Interviewer: The target is a YlbF family regulator, and the site on it is mostly helical: phenylalanine, alanine, valine and leucine side chains, with glutamines and a glutamate set among them. What problem does that pose for a nanobody?

Designer: Two problems at once. The greasy patches need nonpolar side chains of the right shape against them, while the polar and charged groups lose their contact with water and need partners in return. A loop that serves one need can easily spoil the other.

Interviewer: Here are the two chains, each numbered sequentially from its first residue.
Target: MNVYDEAHALARALKESPEYTTYLALKEKVSENDDLSASINDFQAKQFQLQAQQVLGGEMGSDMMEQIQNLYQILLKDPLAAQYLQAEFAFTRLVSDVYGILGEVIRLGPQE
Starting nanobody: QVQLVESGGGLVQAGGSLRLSCAASGSTSGWTTTGWYRQAPGKQRELVATIFGETNINYADSVKGRFTISRDNAKNTVYLQMNSLKPEDTAVYYCRHLRQRFRIIFSYWGQGTQVTVSS

Folding the sequences together gives this model.
Amino acid sequence: MNVYDEAHALARALKESPEYTTYLALKEKVSENDDLSASINDFQAKQFQLQAQQVLGGEMGSDMMEQIQNLYQILLKDPLAAQYLQAEFAFTRLVSDVYGILGEVIRLGPQE
Amino acid sequence: QVQLVESGGGLVQAGGSLRLSCAASGSTSGWTTTGWYRQAPGKQRELVATIFGETNINYADSVKGRFTISRDNAKNTVYLQMNSLKPEDTAVYYCRHLRQRFRIIFSYWGQGTQVTVSS
Repeated sequence: MNVYDEAHALARALKESPEYTTYLALKEKVSENDDLSASINDFQAKQFQLQAQQVLGGEMGSDMMEQIQNLYQILLKDPLAAQYLQAEFAFTRLVSDVYGILGEVIRLGPQE
Repeated sequence: QVQLVESGGGLVQAGGSLRLSCAASGSTSGWTTTGWYRQAPGKQRELVATIFGETNINYADSVKGRFTISRDNAKNTVYLQMNSLKPEDTAVYYCRHLRQRFRIIFSYWGQGTQVTVSS
């Protein structure tokens, strides 16, 4: 058993997963609409900013969470945006589960 | 893997200036955020400055008006310009880089660079 061969097999399985292929198909459709793409990117950038401030140790305001929620509600009114965000979440969950499996073997970062 | 290398530290007299650099190697994707921290002997590490995305910049009160954080995306480098340095600024300075991919945040630290401000 070769660790690198198994890693490539995992990468292939991820690329062939219904979660990834659905995500890519919807991403392509979103990319055809500049206004929608910009709105989704704005939403995702704000989500990252909130997470990054928490990680860096900055102060977090409830108004940023409210802004994110308001943008989300607006995006859900567009069926393509709703489908895209759900597909992105599903693939993200799959990837997170894979990292969780690896994490059972590899303990990274400061933990008790 | 992303590796961070700080440089630009050294010995400087009070009132002087230094520019720290934090160069990132390896490829990054998604949204990127950088913070500068410092740790003086016997003290806890403290956040000094942050840059989020393109325009969101914050400073600790103790350095506001004297320090400036900036980024050069072409060189994958973040800078900390430190002016009007005081002996109290003496510390090891660390950069920290956050990378996001599919809502997963990876955190990377540099090795640190010593800044010593003599009175």

Designer: One caution applies throughout: the complexes are predicted structures, and every verdict on binding is computed from them, not measured at the bench. In the starting model, CDR3 does most of the work. The binder's Leu98 packs against the target's Ala52, Val55 and Leu56, and its Arg103 forms a salt bridge with the target's Glu88. CDR1 and CDR2 cover the ground around the target's Phe48 and Gln49.

Interviewer: Start with Phe102→Ile in CDR3. Were it built, would it beat the parent sequence, meaning the best design so far?

Designer: Phe102 packs on the target's Tyr23, Phe91 and Thr92, and its backbone hydrogen-bonds to Thr92. Probably not; the prediction puts the two about even, so the parent sequence stays. Ile102 touches Phe91 and Val95 but loses Tyr23 and Thr92. The likely reason is a trade: one new nonpolar neighbour for two old ones.

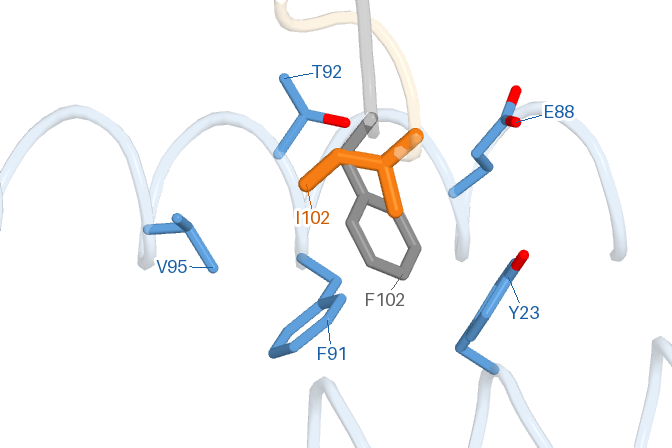
Phe102→Ile, with the old side chain in gray, the new one in orange and the target's Tyr23, Glu88, Phe91, Thr92 and Val95 in blue. In every panel, a dashed line is a polar contact in that particular model; the text counts only contacts that most of the models share.

Interviewer: Same position, same parent sequence, but Phe102→Leu. How is binding affected?

Designer: The residue being replaced is again the Phe that packs on Tyr23, Phe91 and Thr92. Positively, by the prediction: a plain improvement, and Leu102 is carried forward. Leu102 keeps all three neighbours and adds Val95, while Ile104 beside it also gains Thr92 and Val95. Ile and Leu are equally greasy, so the difference probably lies in the shape of the side chain.

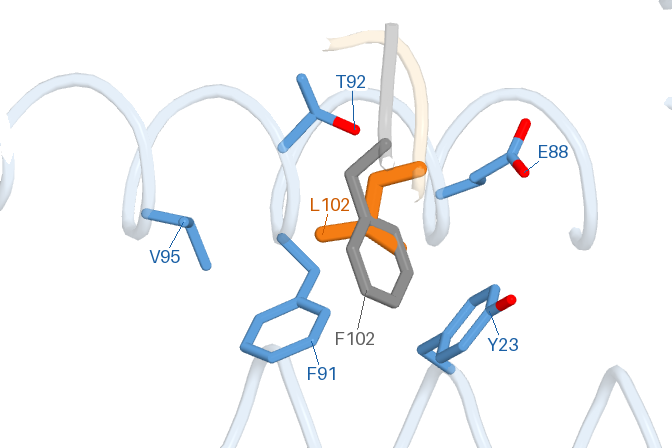
Phe102→Leu beside the target's Tyr23, Glu88, Phe91, Thr92 and Val95.

Interviewer: The next round makes four substitutions together in CDR3 and just after it: Gln100→Phe, Phe106→Tyr, Ser107→Leu and Tyr108→Leu. Any predicted binding penalty?

Designer: Beforehand, Gln100 packs on the target's Phe48 and Phe106 on its Tyr99, while Ser107 and Tyr108 sit loosely near Pro110. Yes, a large penalty is predicted, and the parent sequence stays. The model no longer places the nanobody reliably, so there are no new contacts to interpret. Extra greasy surface may favour other arrangements, but no single substitution can be blamed.

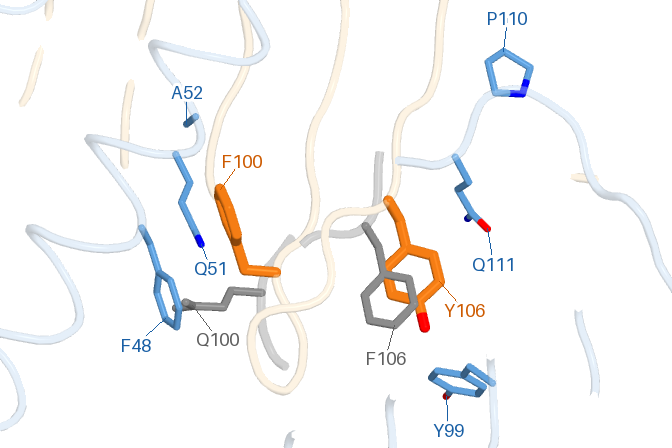
Gln100→Phe and Phe106→Tyr, with the target's Phe48, Gln51, Ala52, Tyr99, Pro110 and Gln111.

Interviewer: Another group of four, spread over all three loops: Gly35→Phe, Phe52→Leu, Gln100→Leu and Arg103→Thr. Is predicted binding gained or reduced?

Designer: Gly35 lies close to the target's Leu56, Phe52 packs on Ala52, and Gln100 on Phe48. Arg103 packs on Gln44, Glu88 and Thr92, with a salt bridge to Glu88 and a backbone hydrogen bond to Thr92. Reduced, and by a wide margin in the prediction; nothing is carried forward. Again the model settles on no trustworthy arrangement. Losing arginine's positive charge opposite Glu88 may contribute, but the round can't separate that from the rest.

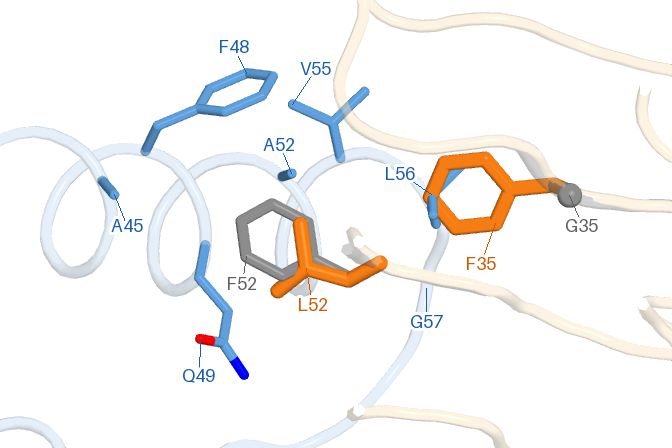
Phe52→Leu and Gly35→Phe laid onto the earlier design's pose, near the target's Ala45, Phe48, Gln49, Ala52, Val55, Leu56 and Gly57.

Interviewer: Now a single substitution in CDR3, Arg99→Gln. What's the verdict?

Designer: Arg99 has no lasting contact with the target. Neutral: predicted binding is about unchanged, and the parent sequence stays. Gln99 has no lasting contact either. Elsewhere Ile104 gains Ser96 and Thr33 loses Phe48. A side chain that touches nothing probably has little to lose.

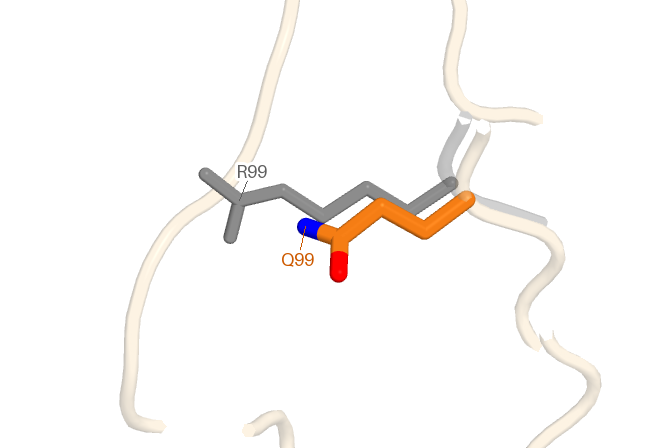
Arg99→Gln, with no target residue close enough to be drawn.

Interviewer: What happens to predicted binding with Leu98→Phe, also in CDR3?

Designer: Leu98 packs on the target's Ala52, Val55 and Leu56. Binding gets much weaker in the prediction, so Leu98 stays. Oddly, Phe98 keeps all three neighbours and adds Phe48, and the framework's Leu47 gains Leu56. The contacts don't explain the loss. Crowding by the larger ring is a possible cause, no more than that.

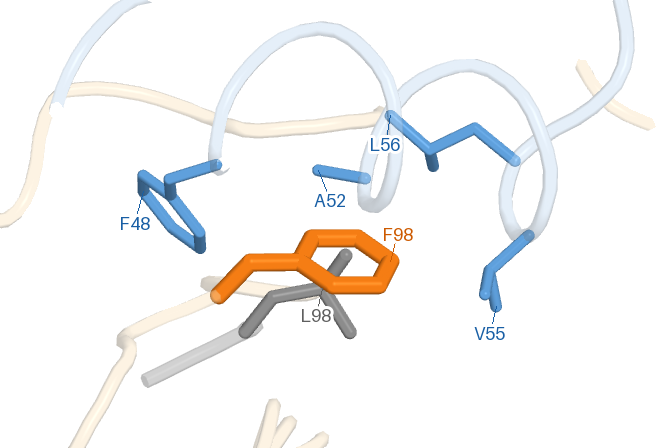
Leu98→Phe against the target's Phe48, Ala52, Val55 and Leu56.

Interviewer: Next, four together: Thr55→Gly in CDR2, with Arg99→Gln, Ile105→Leu and Ser107→Asp in and around CDR3. Were this version built, would it beat the parent sequence?

Designer: Thr55 and Arg99 have no lasting contact with the target. Ile105 packs on Phe48 and Gln51, and Ser107 sits loosely near Pro110. Most likely, yes: the prediction is a plain improvement, and all four are carried forward. Leu105 keeps Phe48 but not Gln51, and Asp107 lies near Val55 and Pro110. Trp31 in CDR1 gains Asn41 and Gln44, and Leu47 gains Leu56. That broader CDR1 contact may help, but the credit can't be assigned to any one substitution.

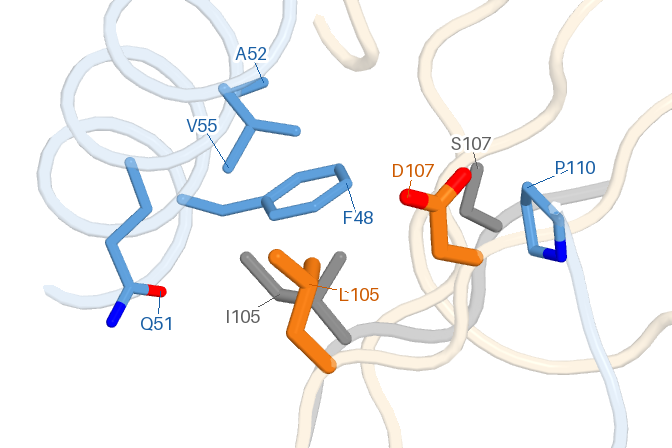
Ile105→Leu and Ser107→Asp near the target's Phe48, Gln51, Ala52, Val55 and Pro110.

Interviewer: With that as the parent sequence, how does Phe52→Tyr in CDR2 affect binding?

Designer: Phe52 packs on the target's Gln49, Ala52 and Gln53. It isn't really affected; the prediction is about level, and Phe52 stays. Tyr52 touches the same three residues. Nearby, Glu54 shifts its packing from Gln49 to Ala45, and Leu105 gains Val55. The ring is kept, and the added hydroxyl finds no partner on the target, which probably explains the tie.

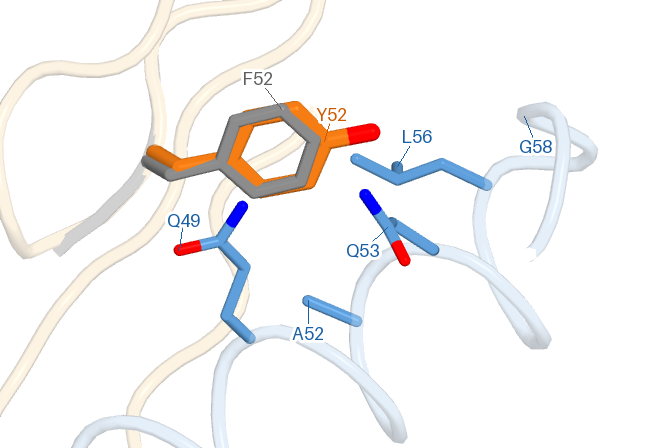
Phe52→Tyr with the target's Gln49, Ala52, Gln53, Leu56 and Gly58.

Interviewer: Arg103→Ser, in CDR3. Any predicted penalty from that?

Designer: Arg103 forms a salt bridge with the target's Glu88, hydrogen-bonds to Gln47, and packs on Glu88 and Thr92. Its backbone also bonds to Thr92. Yes, a penalty is predicted, and Arg103 stays. Ser103 only packs on Thr92. It is short and uncharged, so it likely leaves Glu88 without a partner.

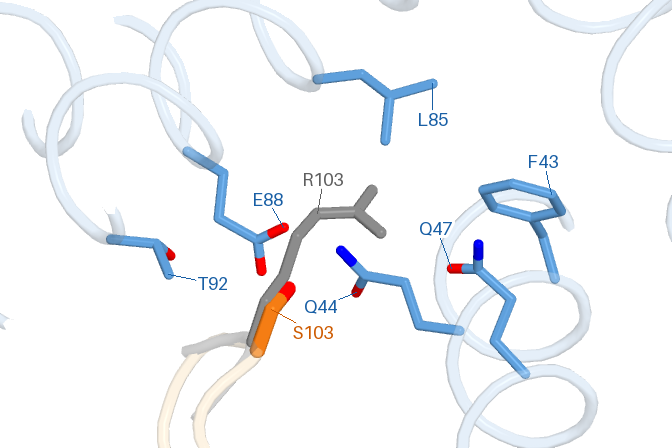
Arg103→Ser, with the target's Phe43, Gln44, Gln47, Leu85, Glu88 and Thr92.

Interviewer: Gln100→Glu swaps a neutral side chain for a charged one of similar size. Is predicted binding gained or reduced?

Designer: Gln100 packs on the target's Phe48. Reduced, according to the prediction, so Gln100 stays. Glu100 still packs on Phe48, and Leu105 even gains Gln51 and Val55. The backbone bond to Thr92 passes from Arg103 to Leu102. The contacts alone don't account for the loss; a negative charge against an aromatic ring is a plausible cost.

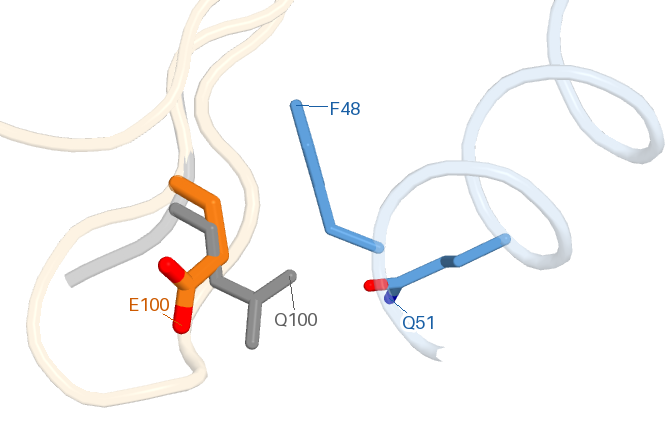
Gln100→Glu beside the target's Phe48 and Gln51.

Interviewer: Moving to CDR1, what's the verdict on Thr33→Val?

Designer: Thr33 packs on the target's Phe48 and Ala52. Favourable: predicted binding plainly improves, and Val33 joins the parent sequence. Val33 packs on Phe48 and Leu56, and Phe52 gains Phe48. In exchange, Thr50 loses Leu56, Phe52 loses Gln53, and Glu54 no longer packs on Gln49. A fully nonpolar side chain probably suits these greasy neighbours better than one with a hydroxyl.

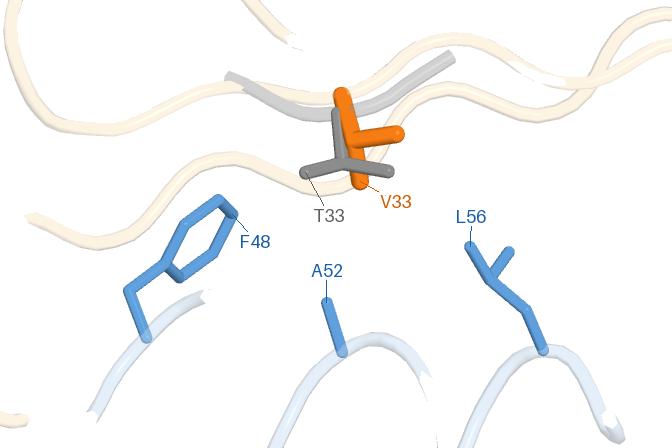
Thr33→Val against the target's Phe48, Ala52 and Leu56.

Interviewer: Leu105→Ile restores the starting residue at that CDR3 position. What happens to predicted binding?

Designer: Leu105 packs on the target's Phe48 and Gln51. Nothing much: it comes out about the same, and Leu105 stays. Ile105 touches those residues only loosely, and Arg103 loses its salt bridge with Glu88. Those changes would suggest a loss, so the contacts don't explain the tie. Leu and Ile are similar in size and greasiness, which may be why either serves.

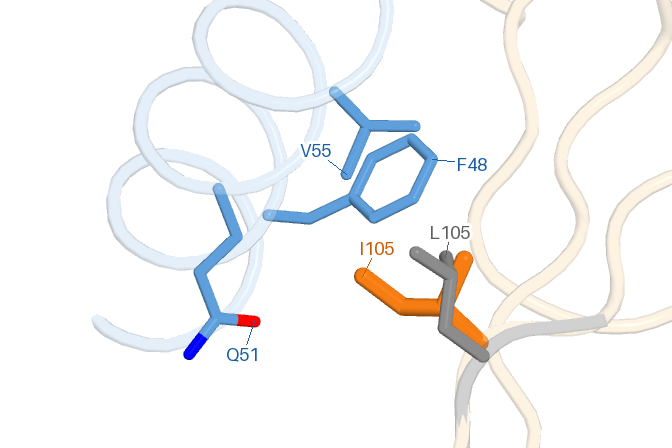
Leu105→Ile near the target's Phe48, Gln51 and Val55.

Interviewer: If Glu54→Tyr in CDR2 were built, would it beat the parent sequence?

Designer: Glu54 hydrogen-bonds to the target's Gln49. Probably not; they're predicted to be about even, and Glu54 stays. Tyr54 instead packs on Ala45, and its side chain bonds to Ala45's backbone. The Arg103 salt bridge disappears here too. One polar contact replaces another, so gains and losses may roughly cancel.

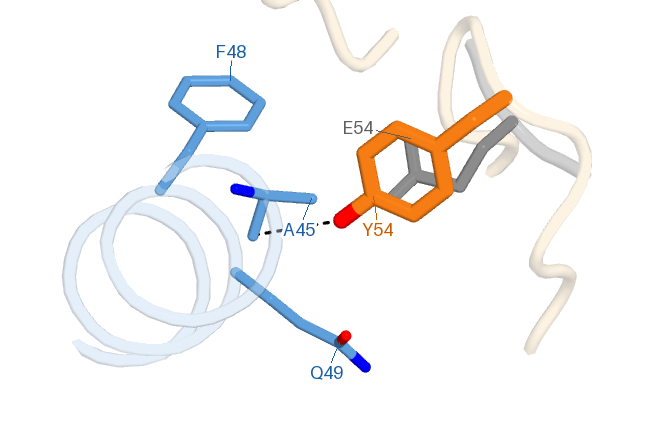
Glu54→Tyr with the target's Ala45, Phe48 and Gln49.

Interviewer: How is binding affected by Ile104→Tyr in CDR3?

Designer: Ile104 packs on the target's Thr92, Val95 and Tyr99. Negatively, and severely, by the prediction; Ile104 stays. Tyr104 packs on Ser96 and Tyr99, and its side chain bonds to both the side chain and backbone of Ser96. But Leu102 loses Tyr23 and Thr92, and Arg103 loses its backbone bond to Thr92. Tyrosine's greater bulk likely disturbs its neighbours more than the new bonds repay.

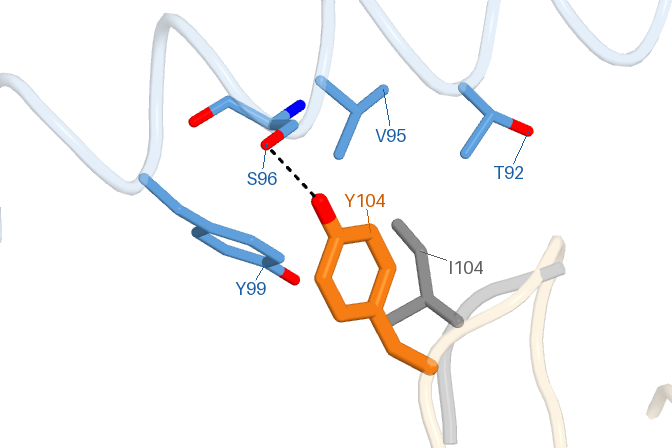
Ile104→Tyr against the target's Thr92, Val95, Ser96 and Tyr99.

Interviewer: Back to position 100, with Gln100→Trp. Any predicted penalty, or a bonus?

Designer: Gln100 packs on the target's Phe48. No penalty, and no bonus either: predicted binding is about unchanged, and Gln100 stays. Trp100 packs on Gln47 and Phe48 and hydrogen-bonds to Gln51. Meanwhile Arg103 loses both its packing on Thr92 and its backbone bond there, though Leu102's backbone now makes one. Ile104 also loses Thr92. The larger side chain's gains are probably offset by these losses.

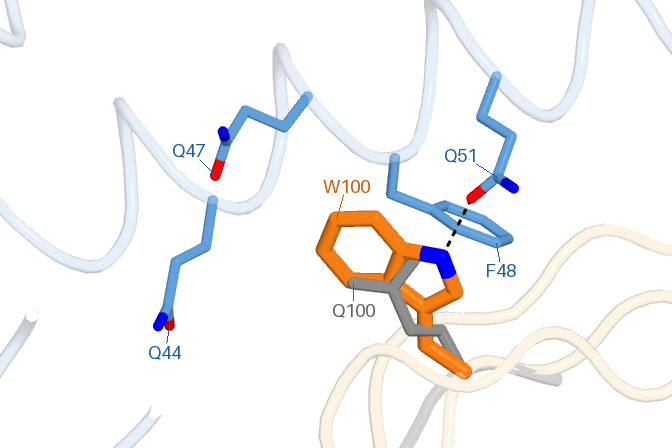
Gln100→Trp with the target's Gln44, Gln47, Phe48 and Gln51.

Interviewer: Four together again: Thr32→Ala in CDR1, with Arg103→Glu, Ile104→Leu and Phe106→Leu in CDR3. Is predicted binding gained or reduced?

Designer: Thr32 sits loosely near the target's Phe48. Arg103 holds Glu88 by a salt bridge, bonds to Gln47 and packs on Phe89 and Thr92. Ile104 packs on Thr92, Val95 and Tyr99, and Phe106 on Tyr99. Reduced, and heavily so in the prediction; none is carried forward. Glu103 keeps only Thr92, while Leu104 and Leu106 hold no lasting contact. Leu102 also loses Tyr23 and Phe91. Two negative charges, Glu103 and the target's Glu88, probably repel, but the shares of blame can't be divided.

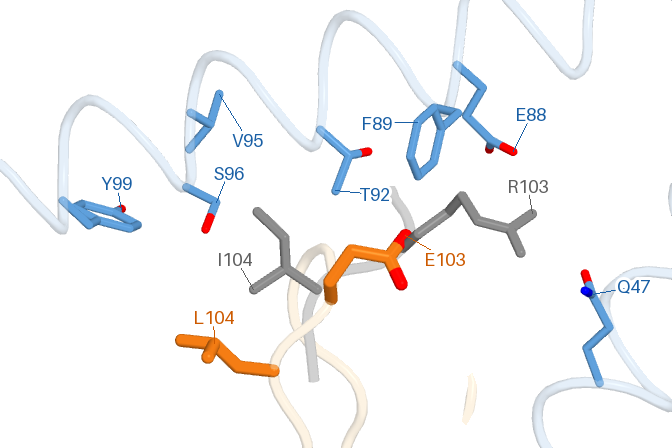
Arg103→Glu and Ile104→Leu near the target's Gln47, Glu88, Phe89, Thr92, Val95, Ser96 and Tyr99.

Interviewer: Which sequence stands as the best overall?

Designer: The one that took in Val33. It also carries Gly55, Gln99, Leu102, Leu105 and Asp107, and it is predicted to bind far better than the starting nanobody.
Best design: QVQLVESGGGLVQAGGSLRLSCAASGSTSGWTVTGWYRQAPGKQRELVATIFGEGNINYADSVKGRFTISRDNAKNTVYLQMNSLKPEDTAVYYCRHLQQRLRILFDYWGQGTQVTVSS

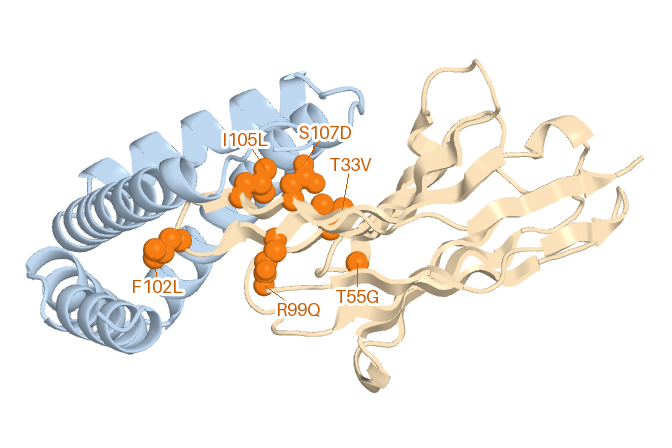
The whole final complex, with the target in pale blue, the nanobody in pale orange, and the side chains that differ from the start as orange spheres.

Interviewer: So what does this target want from a binder?

Designer: The predictions favor a greasy CDR3 surface with one well-placed positive charge. At 102, Leu is preferred to Phe or Ile, against Tyr23, Phe91, Thr92 and Val95. At 98, keep Leu and avoid Phe. At 104, keep Ile: Tyr fares badly alone, and Leu appears only in a failed group. Position 105 accepts Leu or Ile.

Arg suits 103, facing Glu88. Ser is worse there, and Thr and Glu appear only in groups that fail. The salt bridge can't be the whole story, though, since two rounds lose it in the model and still come out even.

Around Phe48, the predictions favor Val at 33 over Thr. At 100, Gln or Trp serves, while Glu is disfavoured. Phe and Leu there come only in failed groups, so they remain doubtful. An aromatic ring at 52 looks safe, as Phe or Tyr, and 54 tolerates Glu or Tyr.

Trp31 and Tyr37 also make contact, but neither is varied, so their importance is untested. The broader caution is that more contacts don't guarantee better predicted binding: Phe98 adds a neighbour and still loses badly.